Biochemist: An isoleucine on a helix of the SH3 domain-binding glutamic acid-rich-like protein offers a greasy spot in a largely polar site, and our nanobody is modelled against it.

The target sequence is: MSGKIVLYFSSASGNQEIKKQQIKIQQVLDGKKIPYTILDISSDADLRTKMRELMDDEKALPPQIFNGDQYCGNFQRFEEAIEEETLEQFLKLE

The starting nanobody is: QVQLQESGGGLVQPGGSLRLSCAASGTTIGSILVGWYRQAPGKERELVASIWKDGSTYYAESVEGRFTISRDNVKNTLYLQMNSLKPEDTAMYYCRDRSTQSWGQGTQVTVSS

Computed backbone of the complex, before any changes:
Amino acid sequence: MSGKIVLYFSSASGNQEIKKQQIKIQQVLDGKKIPYTILDISSDADLRTKMRELMDDEKALPPQIFNGDQYCGNFQRFEEAIEEETLEQFLKLE
Amino acid sequence: QVQLQESGGGLVQPGGSLRLSCAASGTTIGSILVGWYRQAPGKERELVASIWKDGSTYYAESVEGRFTISRDNVKNTLYLQMNSLKPEDTAMYYCRDRSTQSWGQGTQVTVSS
Repeated sequence: MSGKIVLYFSSASGNQEIKKQQIKIQQVLDGKKIPYTILDISSDADLRTKMRELMDDEKALPPQIFNGDQYCGNFQRFEEAIEEETLEQFLKLE
Repeated sequence: QVQLQESGGGLVQPGGSLRLSCAASGTTIGSILVGWYRQAPGKERELVASIWKDGSTYYAESVEGRFTISRDNVKNTLYLQMNSLKPEDTAMYYCRDRSTQSWGQGTQVTVSS
């Protein structure tokens, strides 16, 4: 029940690469039984604004991974963490 | 609170077809990001097919061209049409709102001669 991991994503993205990235993140987190919540920026513009403010990147797109309000990284960094076997460090779970 | 109930599993011969149903309550099926997952013995659950709110779809490579996901907003039901079934499709199949980590009871699909 750590519940701090947050995945900002879009349920209505027309971008196929974004869709695939979001699926991959969920498959990995589900498979490793890491609890997370999902914030769908396509249904709430305030969530998109919050994501971009927390990242200090006004053009950021999903998926983006956070621990609470702390930015962990994007999909590329997530994949690197899996390959390097540093996922817990990447997610700031220690 | 969203509830999803799977049905339609069974025993079929290779090459056969089944249609799985997932009845939704507590929400409208078109307002959530839903998918079908499966878990074979000794394997992790995998996403088989998903449908986005805008109606676009995703299929795992192993089922593309054989499985079709659809939804009926009037009946509030998600479907998985499975054609050309193979023994490796044998698994417990689950319907899931992809915004949660809760898993239902599933419906068993067994493909065997």

How do they meet?

Structural biologist: Every structure here is computed, and every effect on binding is a prediction rather than a measurement. Numbering runs sequentially along each chain, without an antibody scheme. That isoleucine is the target's I23, covered by the binder's L47, W52 and Y58. Nearby, CDR1 reaches the target's F9, CDR2 meets S11, K19 and D40, and CDR3 meets Q26, D30 and Y36.

Biochemist: What happens with R98M and S99Q in CDR3?

Structural biologist: They bring a large predicted gain. M98 gives up arginine's side-chain hydrogen bond to the target's Q26 but keeps the backbone one. Q99 rests against the target's I38, which serine only grazed, and the binder's K53 adds a hydrogen bond to S43. Better coverage of I38 may help, though neither replacement is isolated. This becomes the working design.

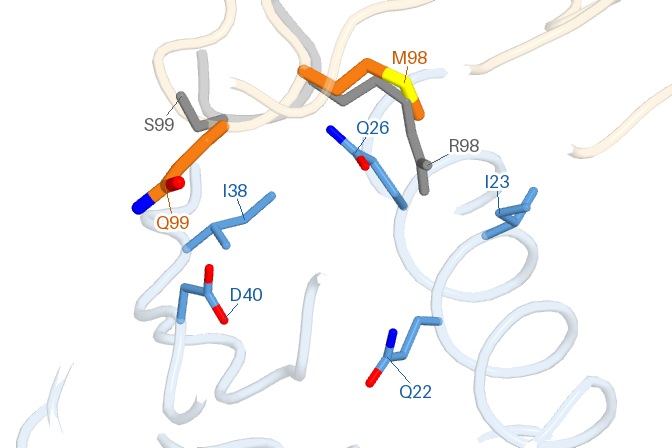
R98M and S99Q near target Q26 and I38, with old side chains gray, new ones orange and target residues blue. The close-ups each come from a single predicted structure, whose polar contacts are dashed; the text follows the consensus of the predictions, so the two can differ.

Biochemist: And W52F, K53A and S56G, all in CDR2?

Structural biologist: Predicted affinity is about level, so the working design stands. F52 keeps tryptophan's contacts and reaches the target's F9. A53 surrenders the links to target D40 and S43. G56 loses a hydrogen bond to the target's K19, which instead forms a salt bridge with the binder's D54. Gains and losses may cancel.

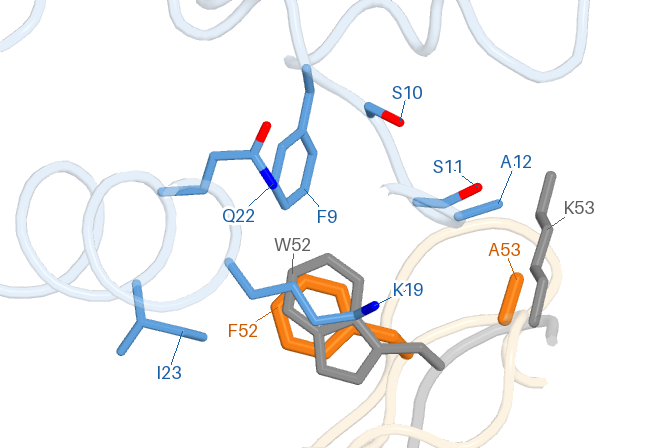
W52F and K53A with target F9, S11, K19 and I23.

Biochemist: How about D54Y, T57K and Y58M in the same loop?

Structural biologist: Predicted affinity falls sharply. Previously D54 lay against the target's A12, T57 skimmed Q16 and K19, and Y58 covered I23. The variant has no reliable placement, so its contacts cannot explain the loss.

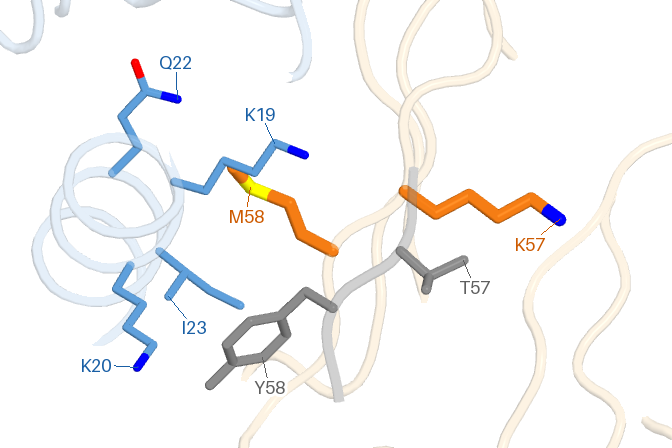
Y58M and T57K beside target K19, K20, Q22 and I23.

Biochemist: What about W52F and K53A with serine left at 56?

Structural biologist: That is expected to be a weaker binder than the working design. Again F52 reaches the target's F9 and A53 loses D40 and S43. Only position 56 distinguishes this from the variant that came out level, so glycine appears to help in this background, perhaps by letting the loop turn more easily.

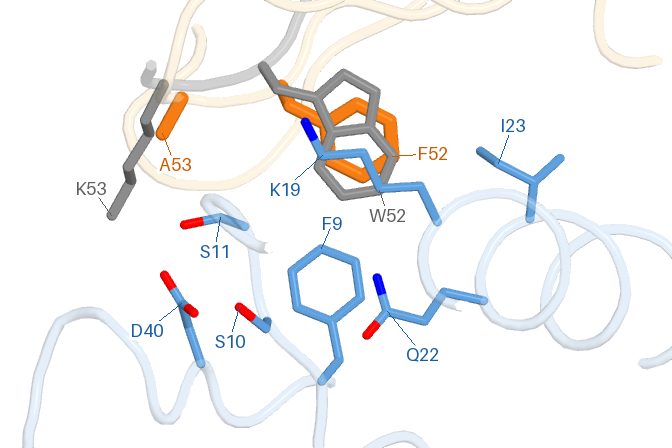
W52F and K53A with target F9, S11, I23 and D40.

Biochemist: Suppose we combine L33M in CDR1 with W52L and S56T.

Structural biologist: The predicted loss is large, and the docking becomes uncertain. L33 had no steady contact, S56 bonded to the target's K19, and W52 spanned S11, K19 and I23. Leucine may cover that surface poorly, but the replacements cannot be separated.

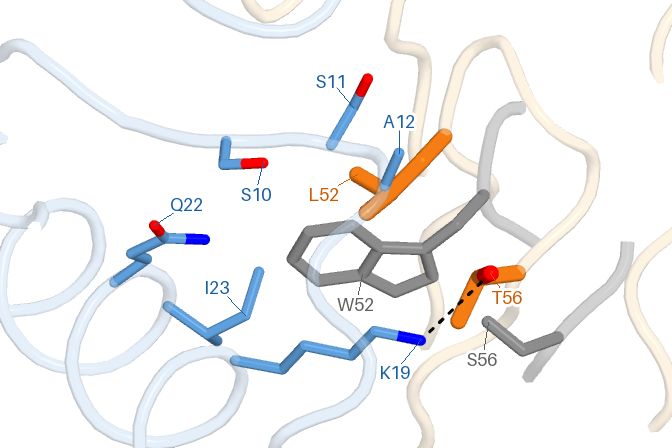
W52L and S56T near target S11, K19 and I23.

Biochemist: And W52Y, T57S and Y58L?

Structural biologist: They are predicted to destabilize the complex severely, leaving no trustworthy arrangement to inspect. T57 was peripheral, whereas W52 and Y58 both lay on the target's I23. Altering both rings together may disrupt that hydrophobic cover.

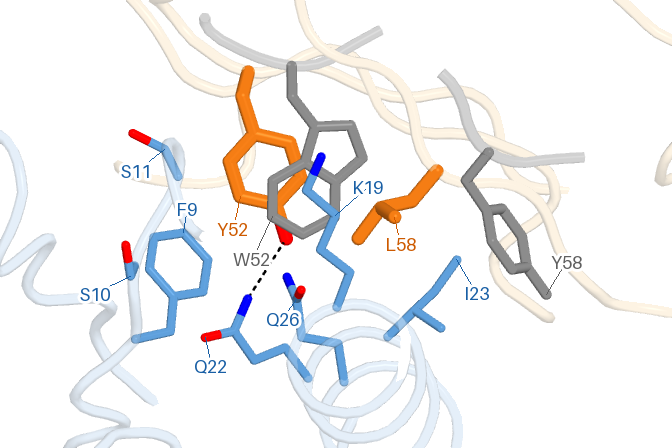
W52Y and Y58L around target K19, Q22 and I23.

Biochemist: What do K53Y, M98V and Q99K do across CDR2 and CDR3?

Structural biologist: Expect a much weaker binder. The original residues engaged the target's D40 and S43, Q26, and I38, respectively. Tyrosine cannot supply lysine's salt bridge, but with no dependable model of the complex, the cause stays open.

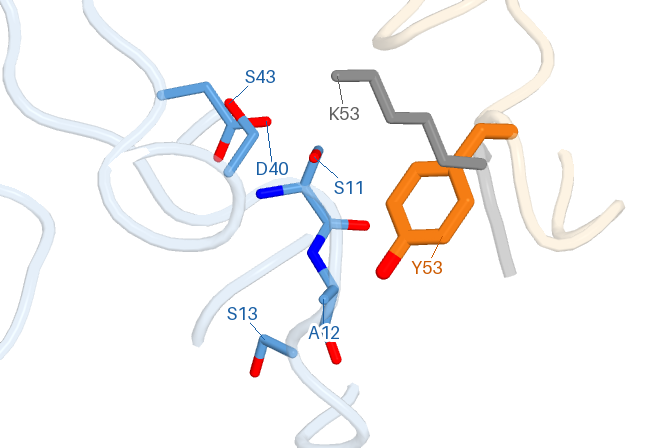
K53Y near target S11, D40 and S43.

Biochemist: What about smaller residues, K53G and Q99S?

Structural biologist: Predicted affinity drops steeply. G53 makes a backbone-to-backbone hydrogen bond with the target's S11 but cannot reach D40 or S43, and S99 only brushes F9 and I38. Both long side chains seem to bridge gaps that short ones leave open.

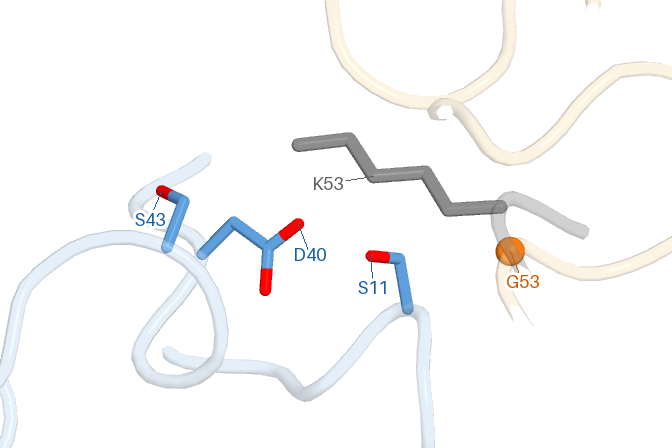
K53G beside target S11, D40 and S43.

Biochemist: How does W52F fare alongside M98P?

Structural biologist: There is a large predicted loss. The binder shifts, and F52 keeps the target's K19 and I23 but leaves S11. P98 lies against Y36 and I38, without the backbone bond to Q26. The binder's L47 also leaves I23. Proline restricts the backbone and has no amide hydrogen, which could unsettle CDR3.

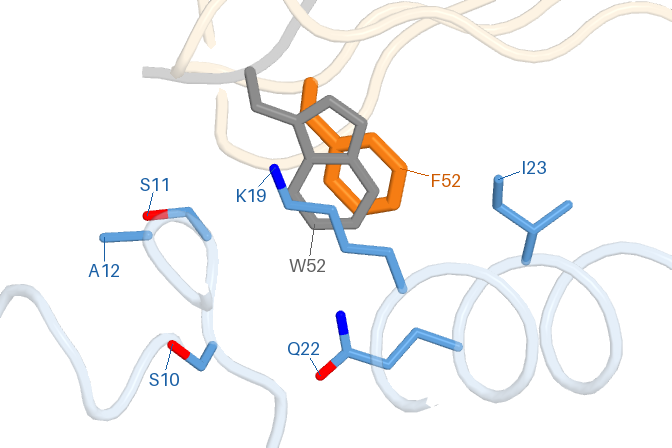
W52F with target S11, K19 and I23.

Biochemist: And D54S, S56G and M98V?

Structural biologist: This variant is expected to bind far more weakly. The binder again moves: V98 trades the bond to the target's Q26 for contact with Y36 and I38, and W52 slides from K19 and I23 toward F9 and I38. S54 bonds to S11, while G56 loses K19. The new contacts apparently cannot make up for leaving the helix.

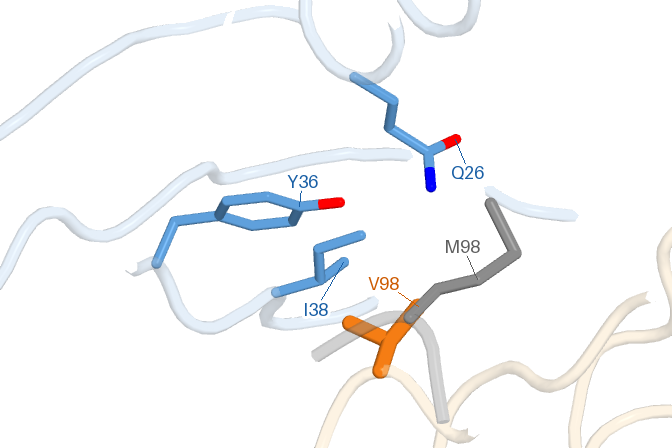
M98V near target Q26, Y36 and I38, with the old binder laid onto the new pose.

Biochemist: What about T28N in CDR1 with W52F and S56G?

Structural biologist: Predicted affinity rises, and this becomes the working design. F52 keeps the target's S11, K19 and I23. G56 releases K19, which pairs with the binder's D54, and Q99 reaches the target's F9. Position 28 has no steady contact before or after. Unlike the level variant, this one retains K53, which plausibly matters, although N28 differs too.

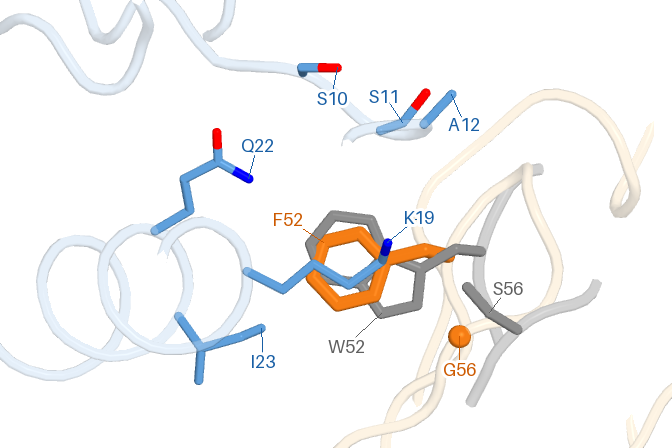
W52F and S56G near target S11, A12, K19 and I23.

Biochemist: From there, what do D54E in CDR2 and Q101K in CDR3 give?

Structural biologist: A large predicted loss. E54 keeps the target's A12 and the K19 salt bridge, but loses the backbone-to-backbone bond with S11. K101 contacts Y36 as glutamine did. Aspartate's shorter reach may suit the loop better, though so small a contact change hardly explains the size of the loss.

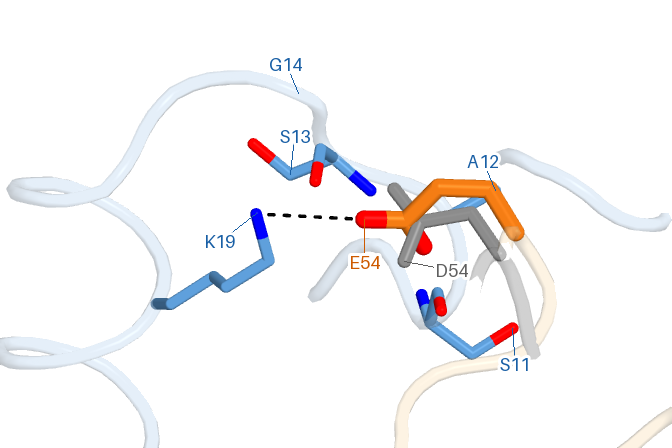
D54E beside target S11, A12 and K19.

Biochemist: And the more hydrophobic Y58F, Q99L and Q101I?

Structural biologist: Together they are predicted to destabilize the complex greatly. F58 still covers the target's I23. L99 leaves F9 and only skims S11, I38 and D40, and the binder's L33 loses F9 too. I101 touches Y36 but cannot hydrogen-bond to its backbone. This edge of the site seems to suit long polar side chains.

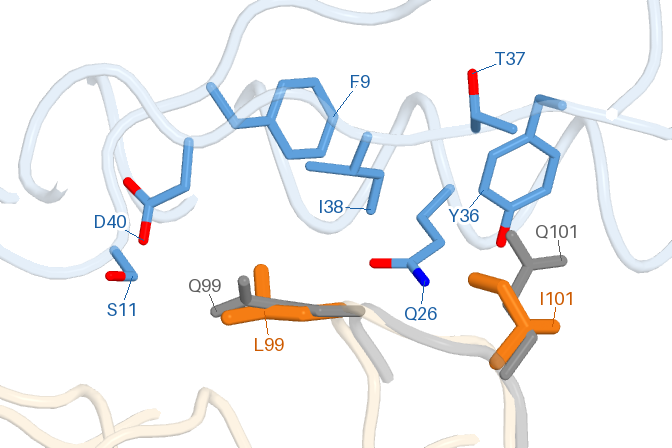
Q99L and Q101I near target F9, Y36 and I38.

Biochemist: What about N28S and L33F in CDR1?

Structural biologist: They are predicted to stabilize the complex, and both enter the working design. Leucine touched the target's F9, whereas F33 spans F9 and I23, joining hydrophobic spots on strand and helix. The binder's K53 picks up its D40 salt bridge in this model, while Q99 leaves F9. Position 28 still has no steady contact, so the ring is the likelier contributor.

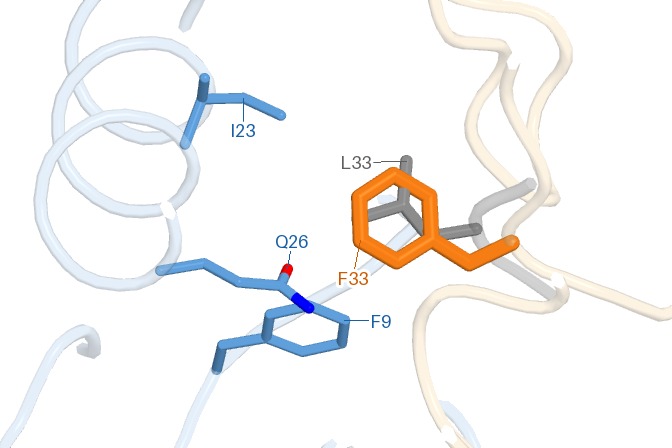
L33F with target F9, I23 and Q26.

Biochemist: What if F33L comes with Q101H?

Structural biologist: Predicted affinity falls. L33 keeps the target's F9 but loses I23, and the K53 salt bridge to D40 disappears as Q99 returns to F9. H101 preserves the Y36 contacts. This mirrors the previous variant and supports phenylalanine at 33, though histidine could contribute.

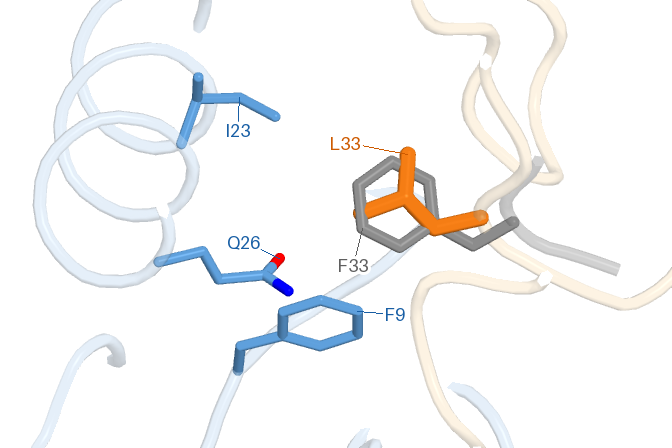
F33L with target F9, I23 and Q26.

Biochemist: And F33E with S50T in CDR2?

Structural biologist: The outcome is a large predicted loss, with no convincing docked structure. S50 only grazed the target's I23, while F33 covered both F9 and I23. Burying a carboxylate between those hydrophobic residues would probably be costly.

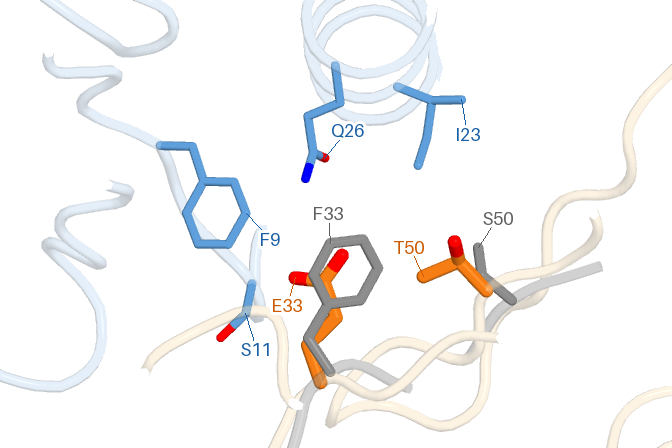
F33E and S50T near target F9 and I23.

Biochemist: How about D54I and Y58F in CDR2, with R96G in CDR3?

Structural biologist: It is expected to be a far weaker binder, and its position is uncertain. Y58 covered the target's I23, while D54 and R96 formed salt bridges with K19 and D30. Isoleucine and glycine can make neither bridge, a plausible cause.

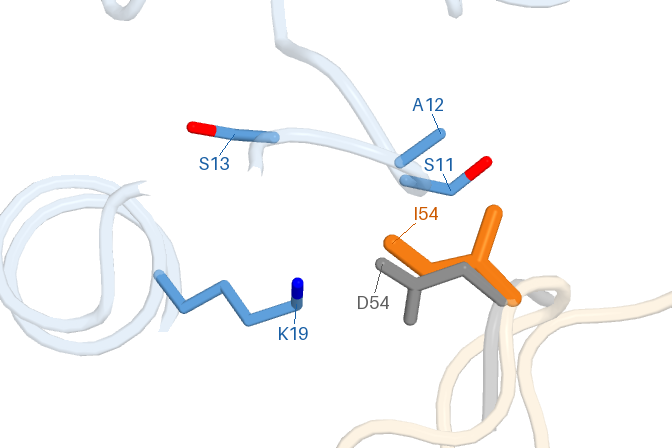
D54I near target S11, A12 and K19, with the variant laid onto the earlier design's pose.

Biochemist: Which design comes out best overall?

Structural biologist: The one carrying T28S, L33F, W52F, S56G, R98M and S99Q. It shows a large predicted gain over the start, and its interface is modelled with confidence.

Its sequence is: QVQLQESGGGLVQPGGSLRLSCAASGTSIGSIFVGWYRQAPGKERELVASIFKDGGTYYAESVEGRFTISRDNVKNTLYLQMNSLKPEDTAMYYCRDMQTQSWGQGTQVTVSS

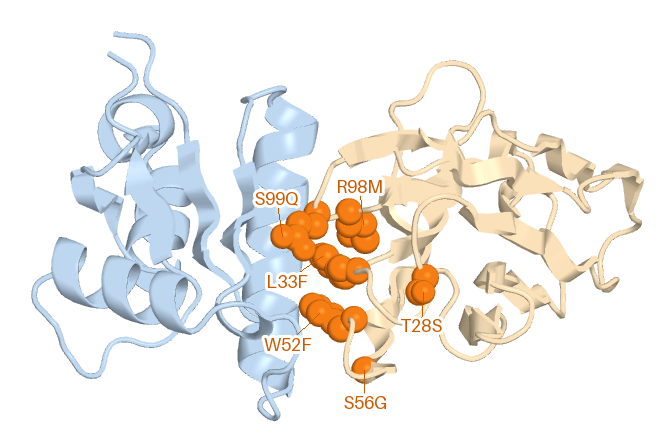
The whole final complex, with the target pale blue, the binder pale orange and side chains that differ from the start as orange spheres.

Biochemist: So what does this target want from a binder?

Structural biologist: The predictions favor a hydrophobic cover over the target's I23, supplied by the binder's F33, L47, F52 and Y58, with F33 also reaching F9. Around it they favor complementary charges: binder K53 to target D40, D54 to K19, R96 to D30 and framework E44 to K33. Glycine suits 56 when D54 is there to meet K19. In CDR3, they favor methionine at 98 with its backbone bonded to the target's Q26, glutamine at 99 against I38, and a hydrogen-bonding side chain at 101 for the Y36 backbone.

Since replacements came in groups, the warnings are inferences. The predictions disfavor a charge at 33, shortening K53, replacing D54, proline or valine at 98, and swapping the CDR3 glutamines for branched hydrophobic residues.